# Side-chain recognition in a minibinder against BioH

The target is the carboxylesterase BioH from Zetaproteobacteria, an enzyme of pimeloyl-CoA synthesis in the biotin pathway.

Target sequence: MKPSLFIHGWAQSRQIWFNQFETFAATRFLNLPGHGGAADIPADRWLDSIVAQLPEEPVHLVGWSLGGMLAMQVAAAFPERVASLALVATTPRFRAADGWPHGSSEEIFEGFRDAVASGSPKALNRFFMLMLHGDDLSRSDYNALARESVDRENRPGAAGLAGGLELLERLDLRTLAEEVSSPTLILHGEGDAIVPVAAGIWLADTITGAEQHIFRACGHAPFLTQPEEFNTTLQRWWQQL

Starting binder sequence: MKPLKPKTPFEAFVAFNRMDKDGDINAEDFPDDDDDDEDVDFVYDDDDDDDDDDDAFINLLFWNYLKELRRAQQR

Folding the sequences together gives this model.
Amino acid sequence: MKPSLFIHGWAQSRQIWFNQFETFAATRFLNLPGHGGAADIPADRWLDSIVAQLPEEPVHLVGWSLGGMLAMQVAAAFPERVASLALVATTPRFRAADGWPHGSSEEIFEGFRDAVASGSPKALNRFFMLMLHGDDLSRSDYNALARESVDRENRPGAAGLAGGLELLERLDLRTLAEEVSSPTLILHGEGDAIVPVAAGIWLADTITGAEQHIFRACGHAPFLTQPEEFNTTLQRWWQQL
Amino acid sequence: MKPLKPKTPFEAFVAFNRMDKDGDINAEDFPDDDDDDEDVDFVYDDDDDDDDDDDAFINLLFWNYLKELRRAQQR
């Protein structure tokens, strides 16, 4: 019964995991710096902050999107601290580059930054819609998920948003992925509009011994929109380790 | 067919937000609200004021646009 630790993605909070709270009751759900009421720190210290919160026992580490990129860095740097690595809707490189087509162009990323860096409520609400685009949700189902997913009392601040965008712009973990030795599971929505599923498949092909689970008719947040399949898949995988 | 010529939903998000900032959103250029009568919630609201009816409408335009993109991709 190893401890587990969940790390959310850009602009969100630990509340995004509300469908996991009951199933994984003995787990930690972190808030990234500047998210969910957590203090602001410089982006180059976020990895250190996560490492400082690791339990003494090796942990089952679950990272979503940006949190997955950070979790991958933890696993590569501190393999003895990581019993397993689950990468949810994660990419080794958010921006496209020569030899890496599975990301946003420079122009599109700058447009994204321009839209969201100030913390515009309208832009963040549209980003949340985009996160779930790959699922065919009614407005009623979307609204029910949205109401439970967001910590309305502790919204992301400008420094937290900017720090996360800095990491998304800068990180290139393709070489580091080759160095990950932890047992790894890739969990990715087929229709992910933010991180192309091809990036997750690339991670599964690159990380030695990695397994993958592709969610059909699913966007960027399979733990949110298809929680039963997500929770069951993760629990089964951990039981087989 | 419309003011947005998206290659992907992410590109549509970027383009839509730029148009909104520029004051270029014209409701006639976006898909009509079909048979879905429910509002789209504001998850990120900076206060409790009810002055955001125009914002709710603009976000509904984006919601309907994303649904239309999904339909086109499923063809």

The site is largely helical. It combines nonpolar target residues, including I108, F112, F127, L130 and M129, with the basic K122, R126, R139 and R147 and the amides N125 and N143. The 75-residue binder meets it with two helices and an acidic loop between them.

All structures and effects on binding described here are computed predictions, not measurements. Each mutant is made from, and compared with, the working design, meaning the best one so far. Substitutions are always in the binder.

1. F16M with D41K ranks level with the starting design, which remains the working design. In helix 1, F16 lies against target R126, whereas methionine only grazes it. In the loop, lysine gives up the salt bridge from D41 to target R147 but keeps the packing and backbone hydrogen bond to N143. Neither lost contact appears essential.

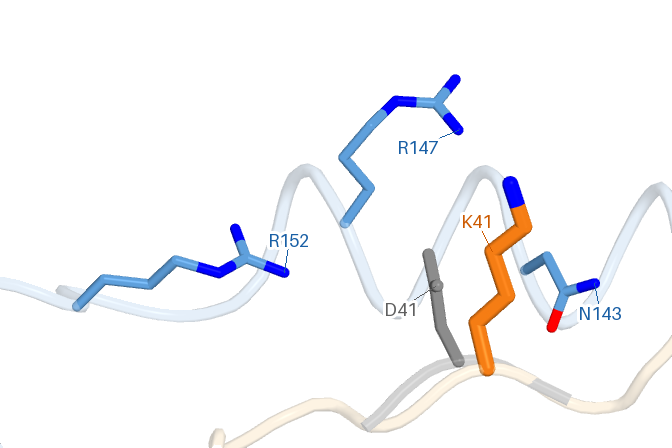
D41K near target N143, R147 and R152, with the old side chain gray, the new one orange and target residues blue. These views use one predicted model apiece and draw its polar contacts as dashes; the description keeps to bonds found in a majority of the models.

2. F16L with W63R is predicted to bind worse. Leucine, like methionine, hardly reaches target R126. The larger change is in helix 2, where W63 spreads across target M129, L137, S138, R139 and Y142. Arginine hydrogen-bonds to the L137 backbone but loses most of that packing and brings its positive charge close to R139, a plausible source of the decline.

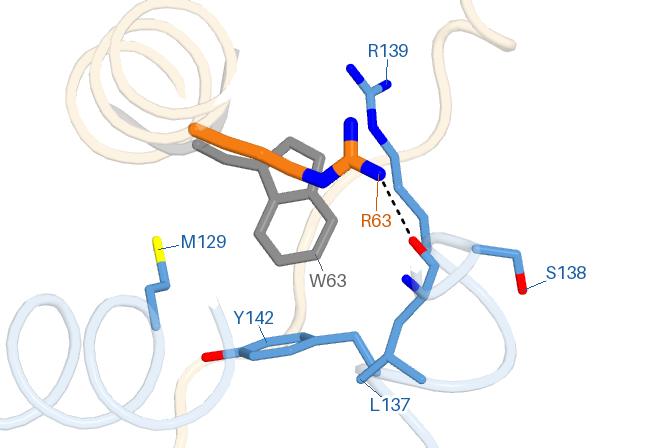
W63R with target M129, L137, S138, R139 and Y142.

3. The mutant F10R, K21R, D36Q, Y44W ranks far lower and has no reliable docked structure. Previously, F10 sat among target F94, I108, F112 and L130, K21 bonded to the D114 backbone, D36 paired with R139, and Y44 lay against P121, L124 and V150. A charge in the greasy surroundings of F10 is a likely liability, but the four effects cannot be separated.

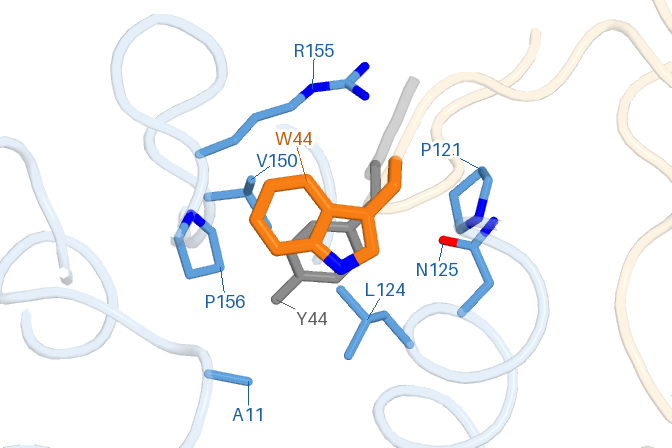
Y44W with target A11, P121, L124, N125 and V150.

4. Two loop substitutions, D41E and V43P, are predicted to boost binding, and both enter the working design. Glutamate retains the salt bridge to target R147 and the hold on N143. Proline keeps the valine's contacts with target A146 and V150, while the backbone hydrogen bond at this position moves from N125 to R152. Neighboring binder F42 gains contact with target N125 and M129. Proline may steady the loop in a suitable shape, although neither substitution is tested alone.

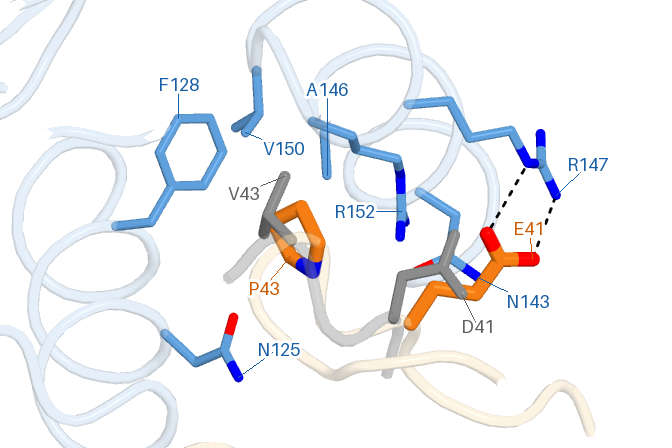
V43P and D41E with target N143, A146, R147, V150 and R152.

5. Combining E11L, V14I, K21Y and W63Y gives a mutant that is predicted to bind far worse. In the working design, E11 touches target I108, V14 fits against G111 and F112, and W63 covers M129, R139 and Y142. Crowding at position 14 or reduced coverage at 63 could contribute, but the mutant cannot be placed with confidence, so the cause stays open.

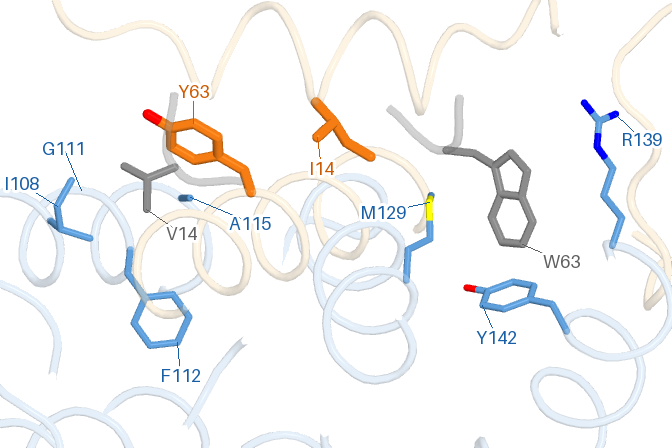
W63Y and V14I laid onto the earlier design's pose, with target G111, F112, M129, R139 and Y142.

6. F10I, F13I, E38K and F42Y together rank lower. The isoleucines cover less of the nonpolar patch than the rings did: position 10 loses target F94, S104 and F112, and position 13 loses F112 and V116. K38 drops the glutamate's contacts with target S140 and N143, while Y42 packs as F42 did. Thinner packing under helix 1 is a reasonable explanation.

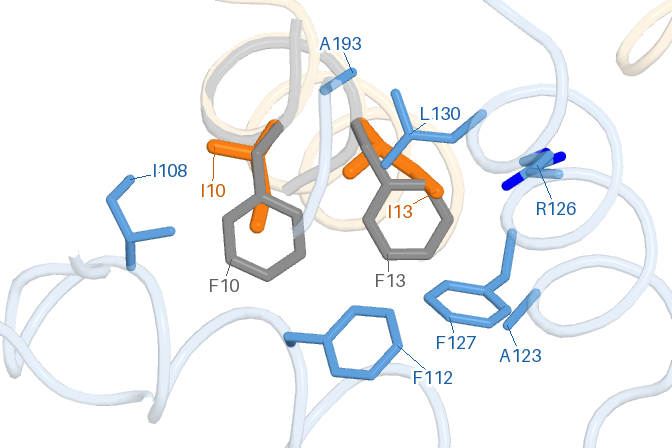
F13I and F10I with target I108, F112, F127 and L130.

7. P9A, V14E, P43G and F62W are predicted to diminish binding sharply. A9 trades target H133 for L130, and E14 loses the valine's contact with F112. Glycine at 43 leaves target A146 and V150 uncovered and probably loosens the loop. W62 adds packing on target M129 and L130 and a hydrogen bond to the R126 backbone, yet these gains do not rescue the combination.

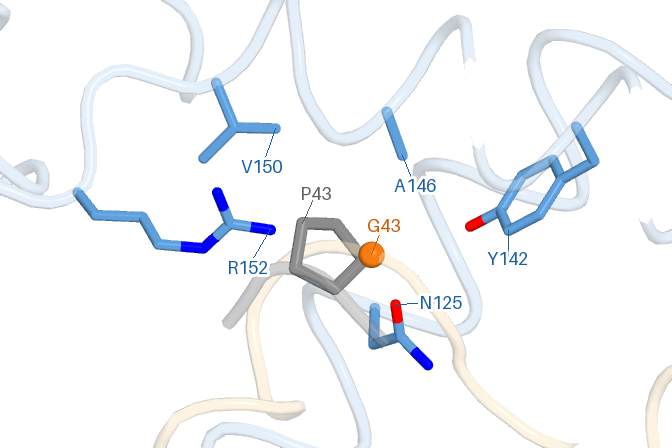
P43G with target A146, V150 and R152.

8. With F13I and the reversion E41D, the design ranks lower. I13 keeps most of the phenylalanine's partners but no longer reaches target V116. D41 still pairs with target R147 and adds a salt bridge to R152, while binder Y44 shifts from target P121 toward F128. The smaller side chain at 13, the altered loop, or both may be responsible.

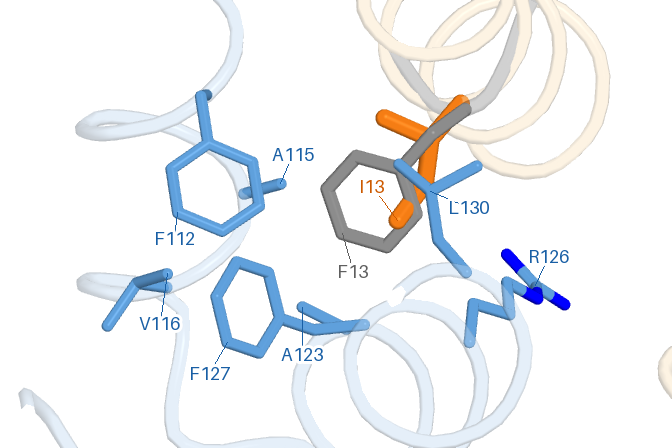
F13I with target F112, V116, R126, F127 and L130.

9. The pair D20T and E38I is predicted to bind worse. D20 in helix 1 forms salt bridges with target K122 and R126, and threonine forms neither. Isoleucine at 38 exchanges the contacts with target S140 and N143 for packing on R139. Both substitutions remove a carboxylate facing a basic surface, which probably weakens electrostatic attraction.

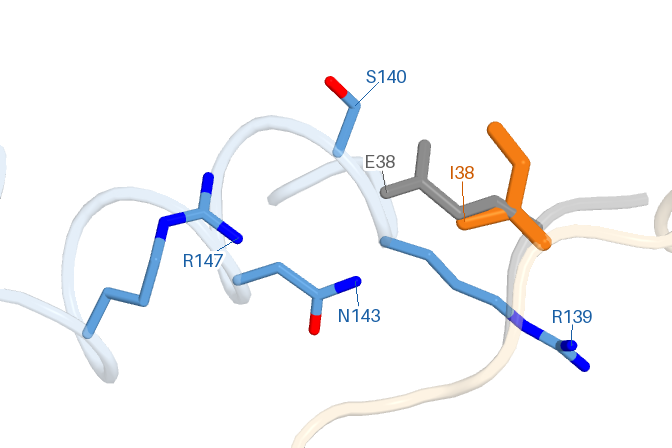
E38I with target R139, S140, N143 and R147.

10. A lower rank follows from F13S with N59Y. Serine retains only target L130 from the broad patch that F13 covered. In helix 2, tyrosine loses the asparagine's hydrogen bond to target R126, but bonds to N125 and packs along K122, N125, R126 and M129. Since position 59 gains contact, the space left at 13 is the likelier cost.

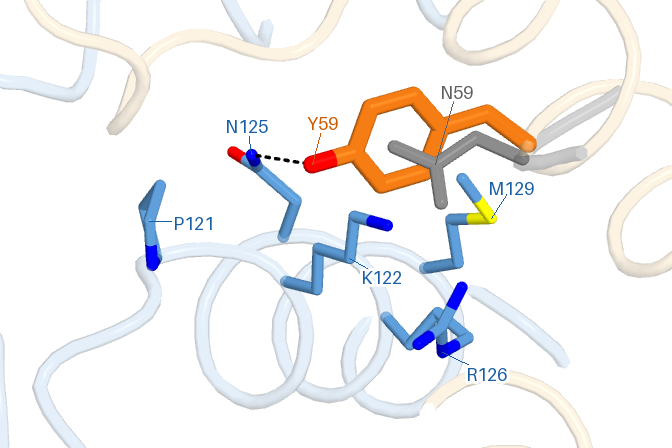
N59Y with target K122, N125, R126 and M129.

11. P9Q, F16E, I58D and W63M yield a mutant that ranks much lower, with no dependable binding geometry. P9 had rested on target H133 and A193, F16 on R126, and W63 on M129, R139 and Y142, while I58 scarcely met the target. Losing the tryptophan's broad face may matter, as may disturbing the binder's own fold, but no new contacts are available to decide.

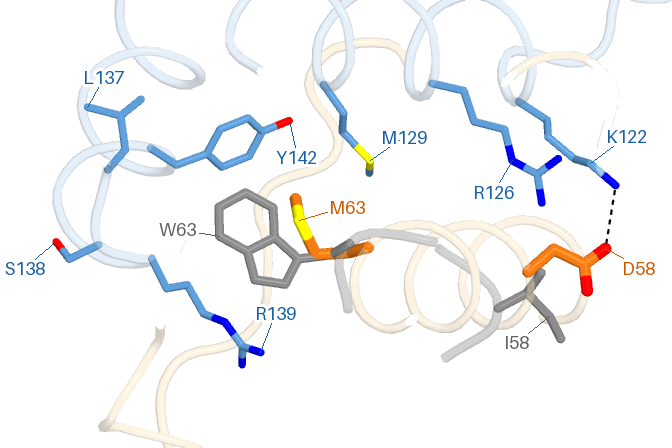
W63M and I58D with target R126, M129, R139 and Y142.

12. V14F with E38W is predicted to bind far worse. The ring at 14 touches target I108 and G111 but loses F112, and neighboring binder F13 loses target V116. W38 keeps only the backbone hydrogen bond to target R139. A bulky residue opposite a glycine may displace helix 1, though these modest contact changes do not fully explain so large a fall.

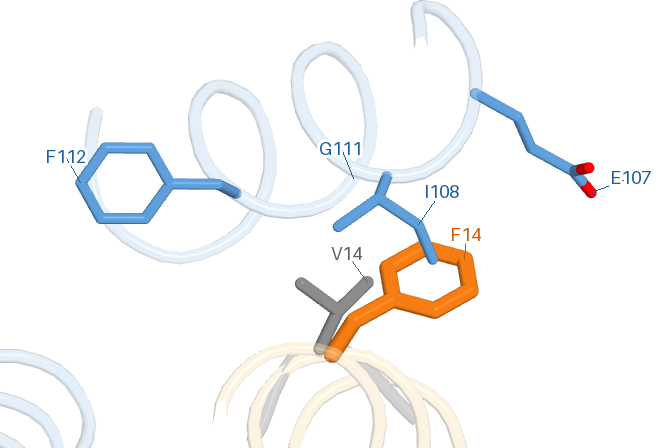
V14F with target I108, G111 and F112.

13. The set V40P, F42L, Y44F and N59L ranks higher and becomes the working design. P40 exchanges target Y142 for M129, and L42 keeps N125 but releases M129. F44 gives up the tyrosine's hydrogen bond to target Q12 and adds F128 and P156 to its packing. L59 replaces a hydrogen bond to target R126 with packing along N125, R126 and M129. Nonpolar contact seems to serve better here than the two hydrogen bonds, though the gain belongs to the whole set.

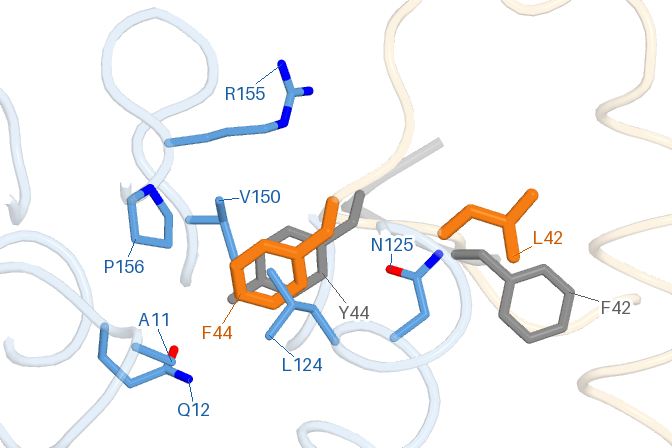
Y44F and F42L with target Q12, L124, N125, V150 and P156.

14. E41D, D45G, L59W and L60P are predicted to diminish binding. D41 loses target A146 while adding a salt bridge to R152, and G45 loses the backbone bond to R155. W59 leaves target N125 and R126 for R139 and Y142, and P60 nearly loses the leucine's contact with R139. Proline within helix 2, next to a bulky tryptophan, may distort that helix.

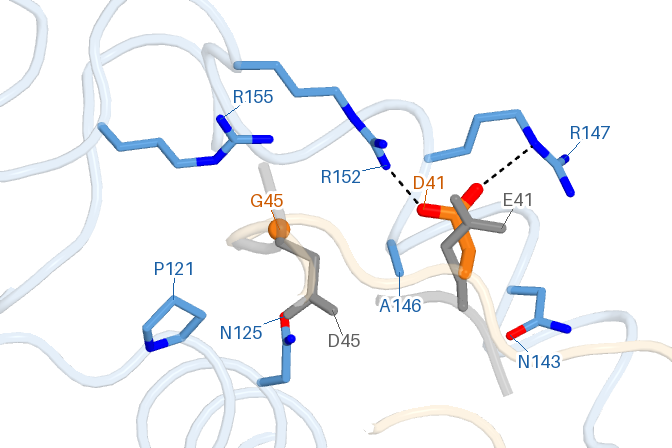
E41D and D45G with target N125, N143, A146, R147, R152 and R155.

15. The mutant carrying F44I, I58D, L59V and L60D ranks lower. I44 makes no lasting contact with the target, forfeiting the ring's packing and the backbone bonds to N125 and R155. V59 moves toward target R139 and Y142, D60 leaves R139 to pair with R126, and D58 remains marginal. This exchange of partners suggests that helix 2 has shifted as well as the loop.

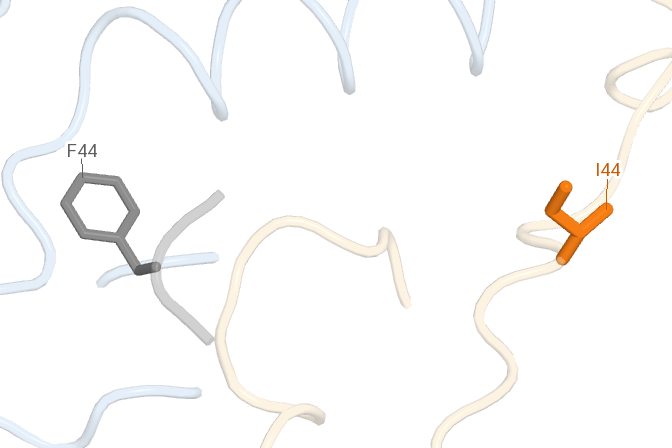
F44I, with the old binder laid onto the new pose and no target residue close enough to draw.

16. F10L, P43I, D55Y and R70L are together predicted to bind worse. Of the patch under F10, leucine keeps only target I108. I43 preserves the proline's packing and adds backbone bonds to target N125 and R152. Y55 and L70 stay in contact but give up salt bridges to target K122 and D136, respectively. The lost aromatic packing and ion pairs probably outweigh the additions.

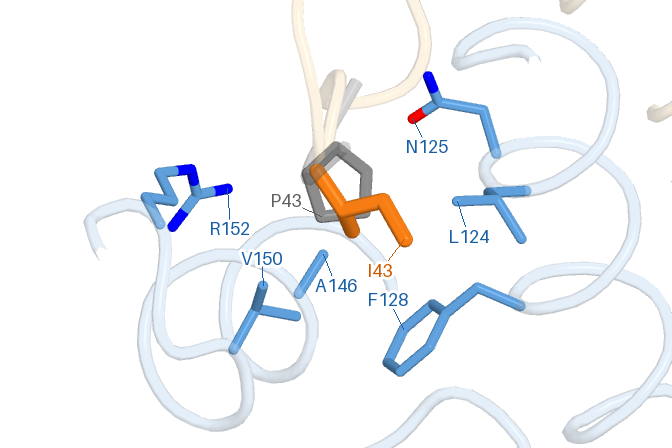
P43I with target N125, F128, A146, V150 and R152.

17. Reverting two positions, with F44Y and L59N, ranks lower. Y44 keeps the phenylalanine's packing and adds hydrogen bonds to target Q12 and the A11 backbone. N59 regains its bond to target R126 but packs only on M129. This supports the nonpolar pair as a contributor to the gain in mutant 13, perhaps because polar groups must shed water to enter these sites.

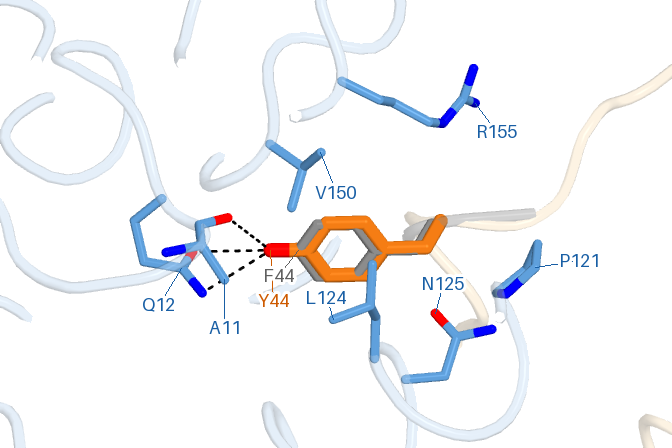
F44Y with target A11, Q12, P121, L124, N125 and V150.

18. E41V, F44Y, D45S and R70Y leave predicted binding about the same, and the working design stands. V41 keeps the glutamate's packing without its salt bridge to target R147, which binder E38 takes over. S45 retains a hydrogen bond to target N125, Y44 again bonds to A11 and Q12, and Y70 replaces polar bonds with packing on H133, G134 and D136. Tyrosine at 44 is thus tolerated in this setting, hinting that losing L59 mattered more in mutant 17.

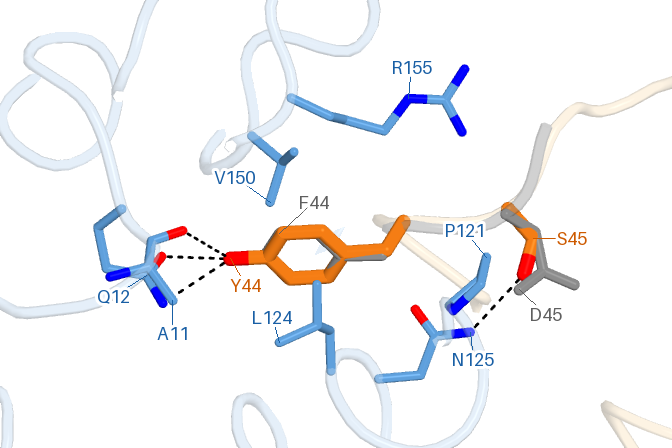
F44Y and D45S with target A11, Q12, N125 and R155.

The best design overall is mutant 13, which carries V40P, D41E, F42L, V43P, Y44F and N59L. It ranks higher than the start, and its interface is predicted with confidence.

Final binder sequence: MKPLKPKTPFEAFVAFNRMDKDGDINAEDFPDDDDDDEDPELPFDDDDDDDDDDDAFILLLFWNYLKELRRAQQR

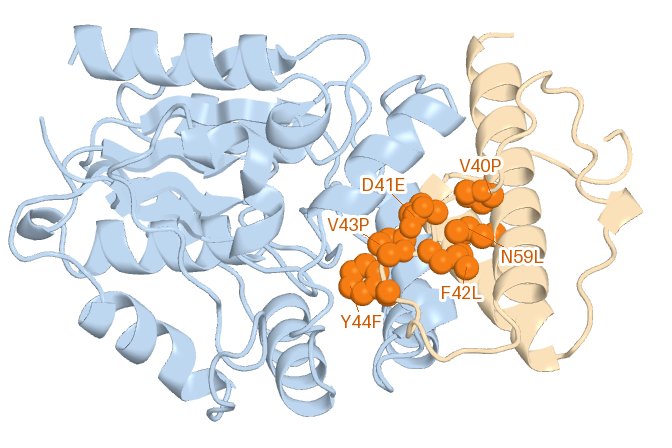
The final complex, with the target pale blue, the binder pale orange and side chains that differ from the start as orange spheres.

Against BioH, the predictions favor nonpolar anchors flanked by acidic groups, although most evidence comes from combined substitutions. Helix 1 does best with phenylalanines at 10 and 13 on the patch around target F112 and L130, and a compact valine at 14 opposite G111. The loop favors an aromatic ring at 44 among target P121, L124 and V150, with proline at 43 against A146. Helix 2 favors leucine at 59 along target R126 and M129, and tryptophan at 63 across M129, R139 and Y142. Carboxylates at binder positions 20 and 38 appear useful, whereas 16, 41, 45 and 70 accept some variation.

The predictions argue against shrinking the aromatic anchors, adding bulk or charge at 14, placing a positive charge beside target R139, or putting proline inside helix 2. An extra hydrogen bond or salt bridge is no dependable replacement for lost packing.